Researcher: The target is a bacterial RelE/StbE family addiction module toxin.

Target sequence: MVYQIVILSKAFHSLESLDKLTAKRILDKLSWLSQNFDNITHSPLKDAFSGTYKLRVGEWRVIYSFDVDKRVITVHLIGHRRDIYKLH

Starting nanobody: QVQLQESGGGLVQPGGSLRLSCAASGFSGPINQMNWVRQAPEKGLEWVSAITGNGSVTYYKDSVKGRFTVSRDNAKNTLYLQMNSLKPEDAAQYYCAKLDVTSSSYRIYRGQGTQVTVSS

Here is the predicted structure of the unmutated complex.
């Protein structure tokens, strides 16, 4: 099933601050996630990030949640792997 | 060719209502989210609302929840923002915005905007 993607304010601002090539790679991987949602194993996060999942794009991470009934993927955060878990 | 055109702004009293429209065409990418953003004098661009491509899920800035309703009519390629119970702090230039991703690039598009003025 194909999921709708929503990029929330904080993640959207992060995309704007990235170089064009990196942002494009992240957006392409999000498109892939949407098209392959039912066929992959999602990587859950714990503790302060409980209820969310990570998507790896090179050194970058996308923190997302989803609603299976509404078929929506919600992108909360985008950041470098060194920094992303320090923000919550 | 990509086109975004907002309309429906105007002058209203506090507590009044306006309905904004955005005609949107020429987009071909896989991410179909549409957004409303606004800019008031001496403030940066502020995100107000978002809606999924099929219209099924909506998101709002906390200060407008319960007063604003975003919707879209995909047959008409039109995005709407119904604004009720308007306050002076809602006065701003309102823009519709879309992220468009093609095979080779991406870009964030905004129209020219429509002015909302709230005065007693």
């Amino acid at each position: 099933m194909v999921y709708q993607i929503v990029i929330l304010s904080k993640a959207f601002h992060s995309l704007e601050s990235l170089d064009k090539l990196t942002a494009k790679r992240i957006l392409d991987k999000l498109s892939w996630l949407s098209q392959n949602f039912d066929n992959i194993t999602h990587s859950p996060l714990k503790d302060a990030f409980s209820g969310t999942y990570k998507l790896r794009v090179g050194e970058w991470r996308v923190i997302y949640s989803f609603d299976v009934d509404k078929r929506v993927i919600t992108v909360h955060l985008i950041g470098h792997r060194r920094d992303i878990y320090k923000l919550h | 060719q990509v086109q975004l055109q907002e309309s429906g702004g105007g002058l209203v009293q506090p507590g009044g209502s306006l309905r904004l429209s955005c005609a949107a065409s020429g987009f071909s990418g896989p991410i179909n989210q549409m957004n409303w953003v606004r800019q008031a004098p001496e403030k940066g661009l502020e995100w107000v609302s978002a809606i999924t491509g099929n219209g099924s899920v909506t998101y709002y800035k906390d200060s407008v929840k319960g007063r604003f309703t975003v919707s879209r009519d995909n047959a008409k390629n039109t995005l709407y923002l119904q604004m009720n119970s308007l306050k002076p702090e809602d006065a701003a230039q309102y823009y519709c915005a879309k992220l468009d991703v093609t095979s080779s690039s991406y870009r964030i598009y905004r129209g020219q905007g429509t002015q909302v003025t709230v005065s007693s």

Modeller: All structures and binding outcomes here are computed predictions, not measurements.

Researcher: Numbering sequentially along each chain, the first variant has binder mutations Asn54→Ser and Tyr59→Leu in CDR2. Asn54 contacts target Gln4, while Tyr59 covers target Val6, Leu8 and Thr74 and hydrogen-bonds to that threonine. How does it fare?

Modeller: It ranks far lower than the start, which remains the template, meaning the best design so far. No reliable binding pose emerges. Leucine lacks tyrosine's ring and hydroxyl, which may matter, but either mutation could be responsible.

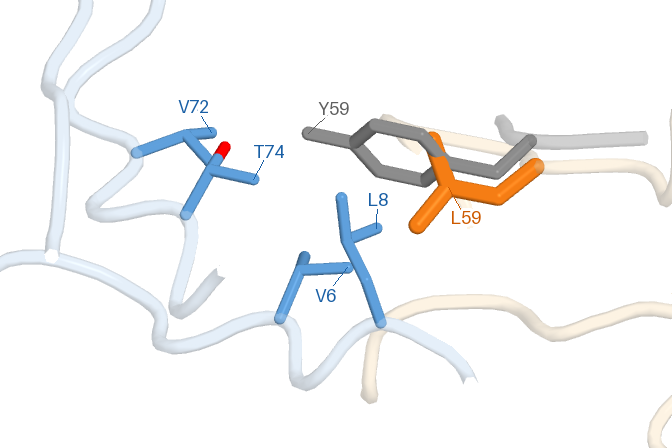
Tyr59→Leu beside target Val6, Leu8 and Thr74, with the old side chain gray, the new one orange and target residues blue. The close-ups each come from a single predicted structure, whose polar contacts are dashed; only those that persist from model to model count as bonds in the text.

Researcher: What about Thr52→Asn, Asn54→Thr and Tyr59→Met? Thr52 rests against target Gln4, Val6 and Val72.

Modeller: That is a poorer predicted binder. Asn52 and Thr54 only graze the target, and Met59 keeps target Val6 and Leu8 but loses Thr74. CDR2 probably fits these strands less closely.

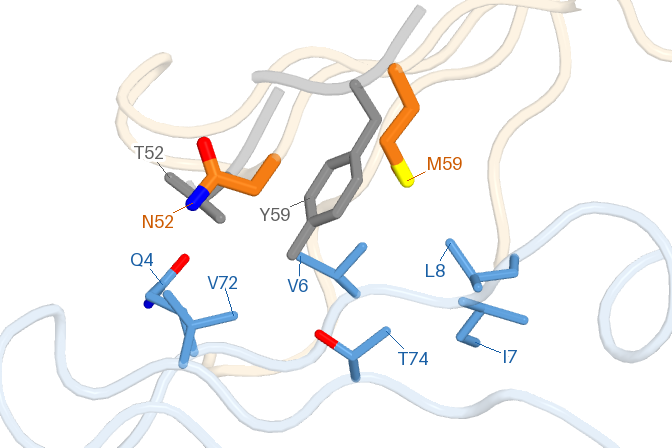
Tyr59→Met and Thr52→Asn near target Gln4, Val6, Leu8, Val72 and Thr74.

Researcher: Next come Thr52→Leu, Asn54→Gln and Tyr106→Met. In CDR3, Tyr106 lies along the target's helical Lys20, Ala23, Lys24 and Leu27.

Modeller: It comes out behind in the prediction. Leu52 keeps the threonine's partners, but Met106 trades target Lys20 for Leu15, and CDR2 loses its backbone hydrogen bonds to target Gln4. Either shift could contribute.

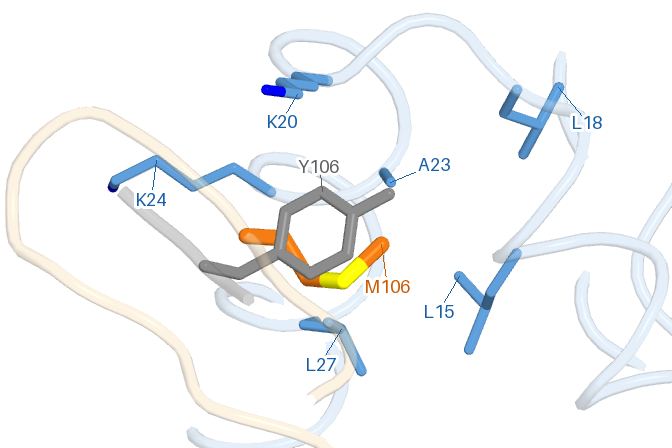
Tyr106→Met among target Leu15, Lys20, Ala23, Lys24 and Leu27.

Researcher: And Ser103→Phe alone? This CDR3 serine hydrogen-bonds to target Lys24 through its backbone.

Modeller: The variant is inferior by the score. The bond survives, so the contacts don't explain the result.

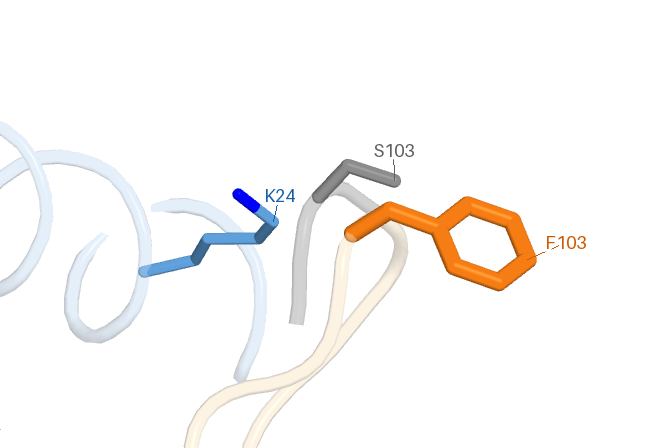
Ser103→Phe next to target Lys24.

Researcher: Consider Gln33→Trp, Val57→Leu and Ile108→Tyr. Gln33, in CDR1, touches target Val6 and hydrogen-bonds to the target's Ile7 backbone. Val57 meets target Lys70 and Val72, and Ile108 meets target Phe12 and Glu16.

Modeller: This ranks far worse. Leu57 keeps the same partners and Tyr108 adds a hydrogen bond to target Glu16. Trp33 reaches target Phe12 but gives up the Ile7 bond, suggesting that extra bulk may not replace a well-placed amide.

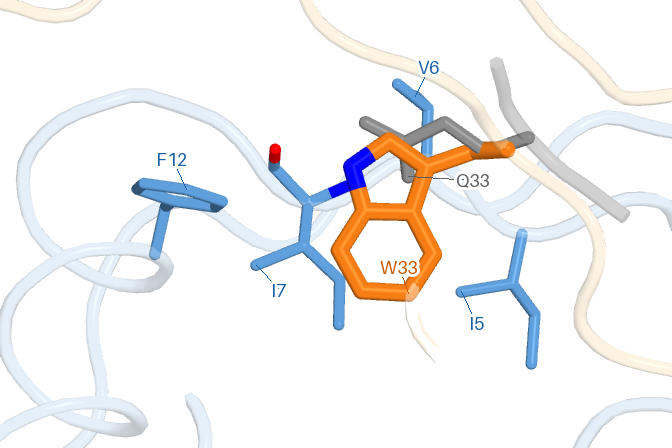
Gln33→Trp with target Val6, Ile7 and Phe12.

Researcher: How about Tyr59→Asn, Ser105→Tyr and Ile108→Met? Ser105 only brushes target Lys24.

Modeller: It falls far behind in the prediction, with no dependable pose. Removing the Tyr59 ring from the target's nonpolar strand surface is one plausible cause.

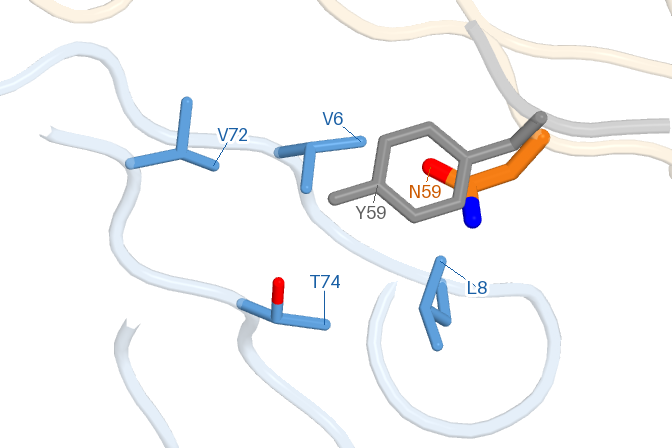
Tyr59→Asn facing target Val6, Leu8 and Thr74.

Researcher: Take Ser56→Arg, Ser103→Arg and Tyr106→His. Ser56 sits at the fringe of target Lys70 and Val72.

Modeller: The combination ranks lower. Neither arginine finds a lasting contact, and His106 retains only target Lys24. The smaller ring probably covers the helix poorly, and positive charges may be unwelcome near the target's lysines.

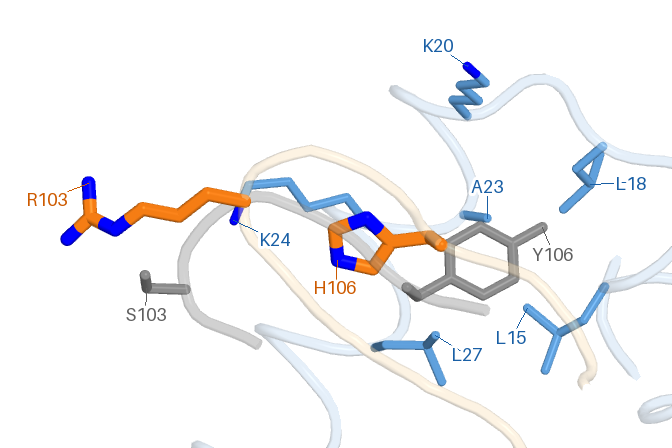
Tyr106→His and Ser103→Arg by target Lys20, Ala23, Lys24 and Leu27.

Researcher: What happens with Thr52→Val, Leu99→Phe and Tyr106→Val? Leu99, in CDR3, nestles against target Phe12 and Leu27.

Modeller: They give a poorer predicted binder. Phe99 contacts target Ile7, Phe12 and Leu15, while Val52 loses target Gln4 and Val106 loses target Lys20. The backbone bonds to target Lys24 also disappear, so CDR3 may sit differently.

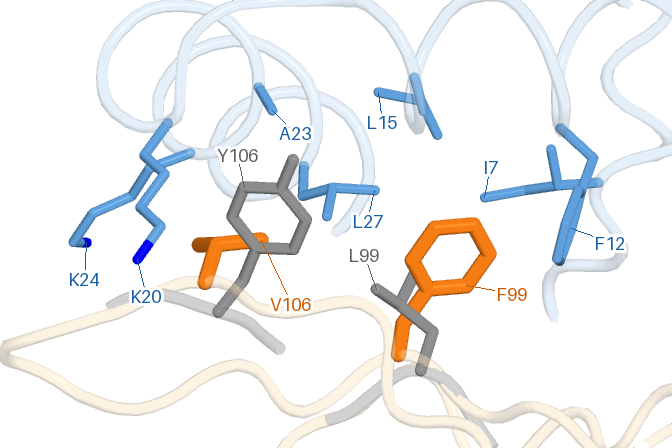
Tyr106→Val and Leu99→Phe amid target Ile7, Phe12, Leu15, Lys24 and Leu27.

Researcher: And Ile31→Phe by itself? This CDR1 isoleucine hardly reaches target Ile5, Ile7, Leu27 and Ser31.

Modeller: It ranks higher and becomes the template. Phe31 settles against target Ile5, Ile7, Leu27 and Leu30, and binder Pro30 gains a backbone hydrogen bond with target Ile5. The ring appears to fill a hydrophobic patch between strand and helix, outweighing the loss of CDR2's bonds to target Gln4.

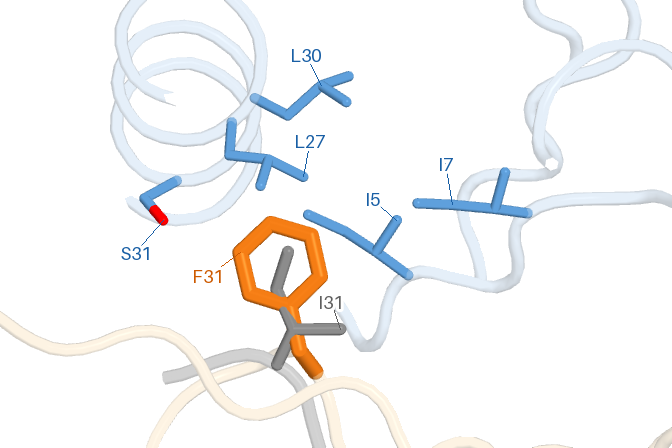
Ile31→Phe among target Ile5, Ile7, Leu27 and Leu30.

Researcher: On that template, what of Phe31→Val, Gln33→Trp and Val57→Asp? Gln33 still bonds to target Ile7, while Val57 now only skims target Lys70 and Val72.

Modeller: The result is far inferior by the score. Asp57 forms a salt bridge with target Lys70, but Val31 contacts only target Ser31, and the bonds to the target's Ile5 and Ile7 backbone vanish. The disruption of CDR1 probably dominates.

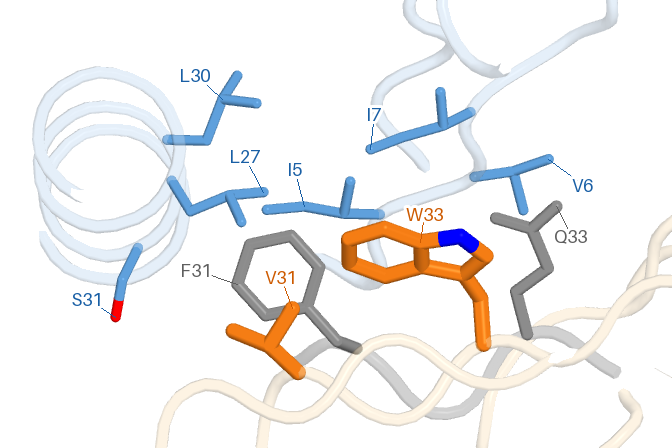
Gln33→Trp and Phe31→Val near target Ile5, Ile7, Leu27 and Ser31.

Researcher: Then Phe31→Leu, Tyr59→Phe and Ser104→Asn? Ser104 makes only glancing contact with target Lys24.

Modeller: This one ranks worse. Asn104 stays peripheral, Leu31 misses target Ile7 and Leu30, and Phe59 keeps its packing but cannot hydrogen-bond to target Thr74. Both losses could matter, even with the bonds to target Gln4 restored.

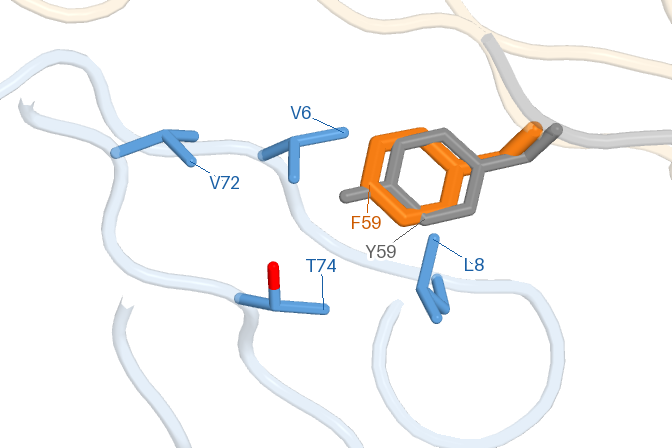
Tyr59→Phe against target Val6, Leu8 and Thr74.

Researcher: What does Gln33→Val do alone? The glutamine lies over target Val6 and Ile7, bonding to the latter's backbone.

Modeller: It puts the design behind in the prediction. Val33 touches only target Val6, and binder Phe31 loses target Ile7 and Leu30. The glutamine's hydrogen bond likely helps position CDR1, a job that neither valine nor tryptophan seems to do.

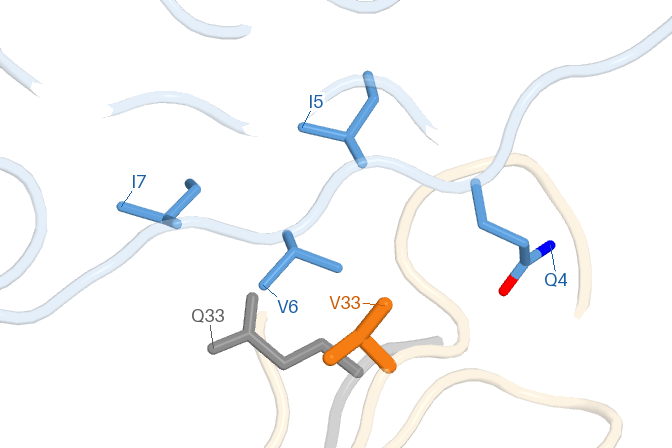
Gln33→Val alongside target Ile5, Val6 and Ile7.

Researcher: Suppose Phe31→Arg and Tyr59→Pro replace the rings on the target's hydrophobic patch and strands.

Modeller: That variant ranks lower. Arg31 merely grazes target Gln4, and Pro59 keeps target Val6 and Leu8 without Thr74. A charged side chain presumably suits the patch poorly, though the proline may share the blame.

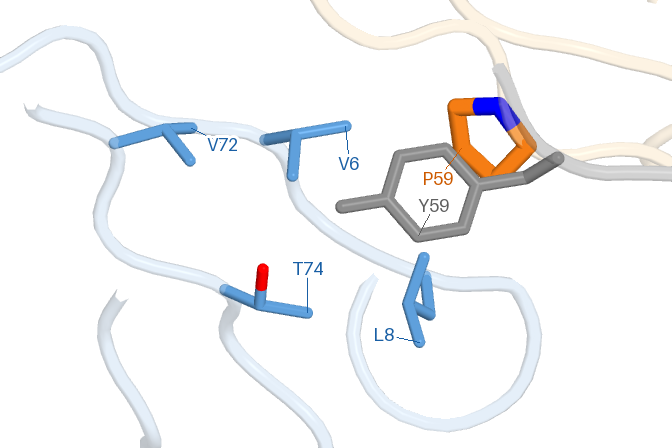
Tyr59→Pro beside target Val6, Leu8 and Thr74.

Researcher: How do Thr102→Asp, Ser103→Tyr and Ile108→Thr fare? The backbones of Thr102 and Ser103 bond to target Lys24, and Ile108 leans on target Phe12 and Glu16.

Modeller: They make a much poorer predicted binder. Both bonds persist, but Thr108 loses target Glu16 and binder Tyr106 slips off target Lys24. Looser helix packing may contribute, though these modest changes don't fully explain so large a drop.

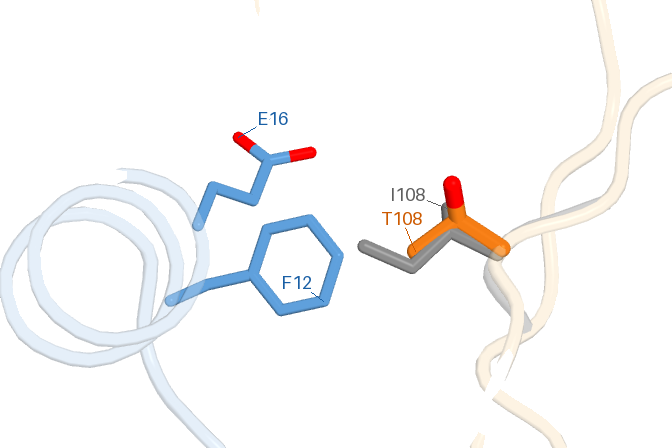
Ile108→Thr with target Phe12 and Glu16.

Researcher: And Leu99→Phe with Val101→Tyr? Both existing residues touch target Leu27, and Leu99 also meets target Phe12.

Modeller: The pair ranks far lower. Phe99 exchanges target Leu27 for Ile7 and Leu15, while Tyr101 spreads along the helix and hydrogen-bonds to target Asp28. Binder Thr102 loses its bond to target Lys24, so the larger rings may displace CDR3 despite adding contacts.

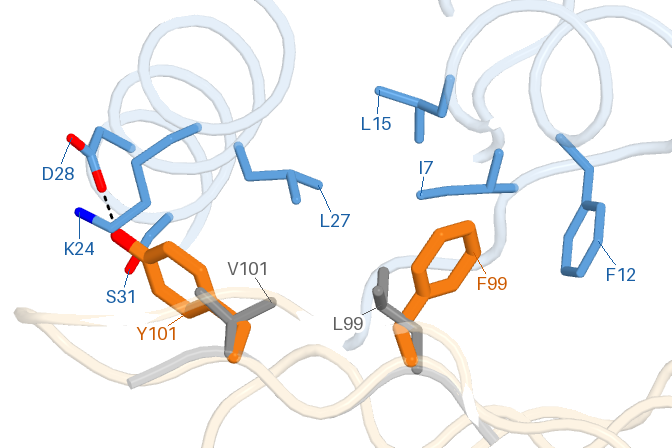
Val101→Tyr and Leu99→Phe near target Phe12, Lys24, Leu27 and Asp28.

Researcher: Now Gly29→Ser, Tyr106→Trp and Arg107→Glu. Gly29 scarcely meets target Gln4, Tyr106 covers target Lys20, Ala23, Lys24 and Leu27, and Arg107 has no stable target partner.

Modeller: This is superior by the score and becomes the template. Trp106 preserves that coverage and adds hydrogen bonds with target Lys20, which also forms a salt bridge with Glu107. Ser29 remains marginal. The larger ring and complementary charge are plausible reasons, but neither is tested alone.

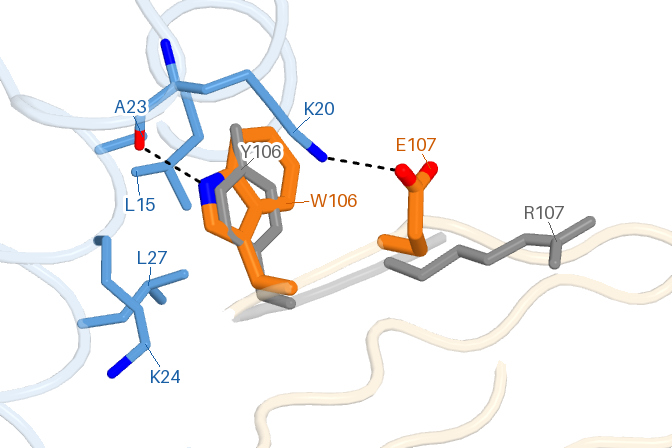
Tyr106→Trp and Arg107→Glu along target Lys20, Ala23, Lys24 and Leu27.

Researcher: What about Thr52→Phe, Trp106→Tyr and Glu107→Ser? Thr52 sits on target Val6 and Val72, and the other two engage target Lys20.

Modeller: It ranks far worse, and no trustworthy pose is predicted. Earlier templates accommodate Tyr106 and lack Glu107, so crowding by Phe52 is a reasonable suspect, alongside any loss at target Lys20.

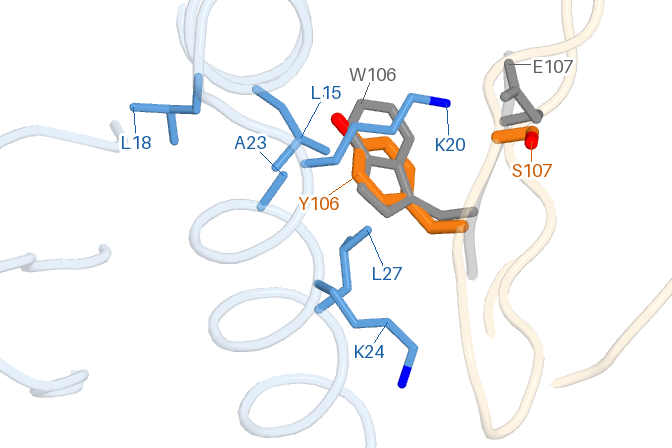
Trp106→Tyr and Glu107→Ser by target Lys20, Ala23, Lys24 and Leu27.

Researcher: And Thr52→Ser with Asn54→Asp? Thr52 has those same partners, while Asn54 lightly touches target Gln4 and Lys70.

Modeller: The variant comes out ahead in the prediction and is carried forward. Both new residues make only faint contact, but binder Ser56 gains packing and a backbone hydrogen bond with target Lys70, and binder Val57 settles onto target Val72. A smaller side chain and a negative charge near that lysine may help seat CDR2, though their effects can't be separated.

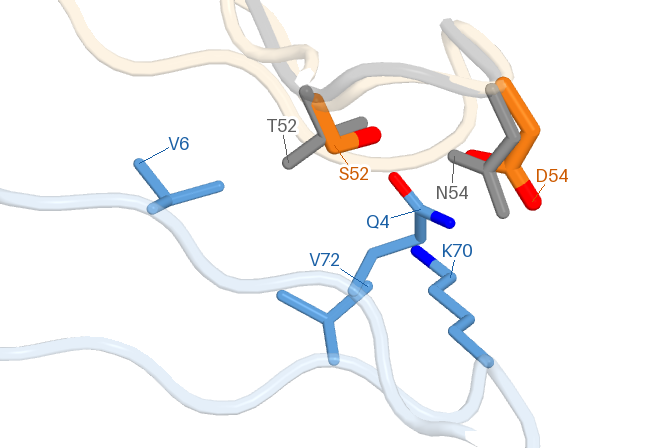
Thr52→Ser and Asn54→Asp near target Gln4, Val6, Lys70 and Val72.

Researcher: Which design is best overall?

Modeller: The one combining Gly29→Ser, Ile31→Phe, Thr52→Ser, Asn54→Asp, Tyr106→Trp and Arg107→Glu. It is a far better predicted binder than the start, with a confidently modelled interface.

Final sequence: QVQLQESGGGLVQPGGSLRLSCAASGFSSPFNQMNWVRQAPEKGLEWVSAISGDGSVTYYKDSVKGRFTVSRDNAKNTLYLQMNSLKPEDAAQYYCAKLDVTSSSWEIYRGQGTQVTVSS

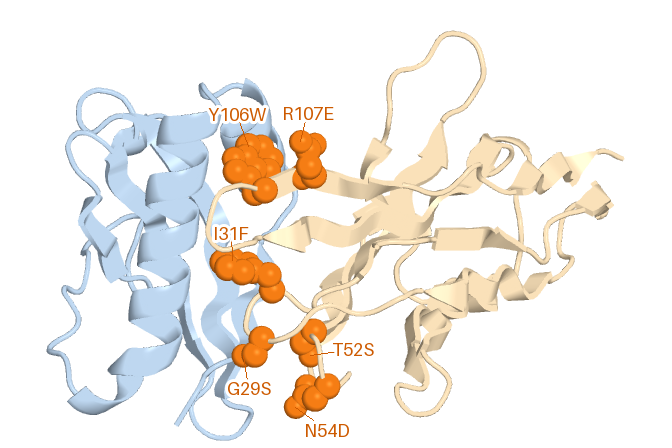
The whole final complex, with the target pale blue, the binder pale orange and side chains that differ from the start as orange spheres.

Researcher: So what does this target want from a binder?

Modeller: In CDR1, the predictions favor Phe31 in the hydrophobic patch of target Ile5, Ile7, Leu27 and Leu30, with Pro30 and the Gln33 amide hydrogen-bonding to the target's strand backbone. Single mutations support Phe31 and Gln33, while most other preferences are inferred from combinations.

In CDR2, they favor Tyr59, with its ring on target Val6 and Leu8 and a hydrogen bond to target Thr74. Small Ser52 and acidic Asp54 accompany a closer fit of Ser56 and Val57 against target Lys70 and Val72.

In CDR3, they favor aliphatic Leu99, Val101 and Ile108 around target Phe12 and Leu27, backbone bonds from Thr102 and Ser103 to target Lys24, and broad Trp106 with acidic Glu107 at target Lys20.

They argue against smaller or charged residues at binder position 31, replacing Gln33 or Tyr59, shrinking position 106, and adding arginines near the target's lysines. Variants with new aromatic rings at binder positions 33, 52, 99, 101, 103 or 108 all rank lower, so extra bulk is best reserved for positions 31 and 106.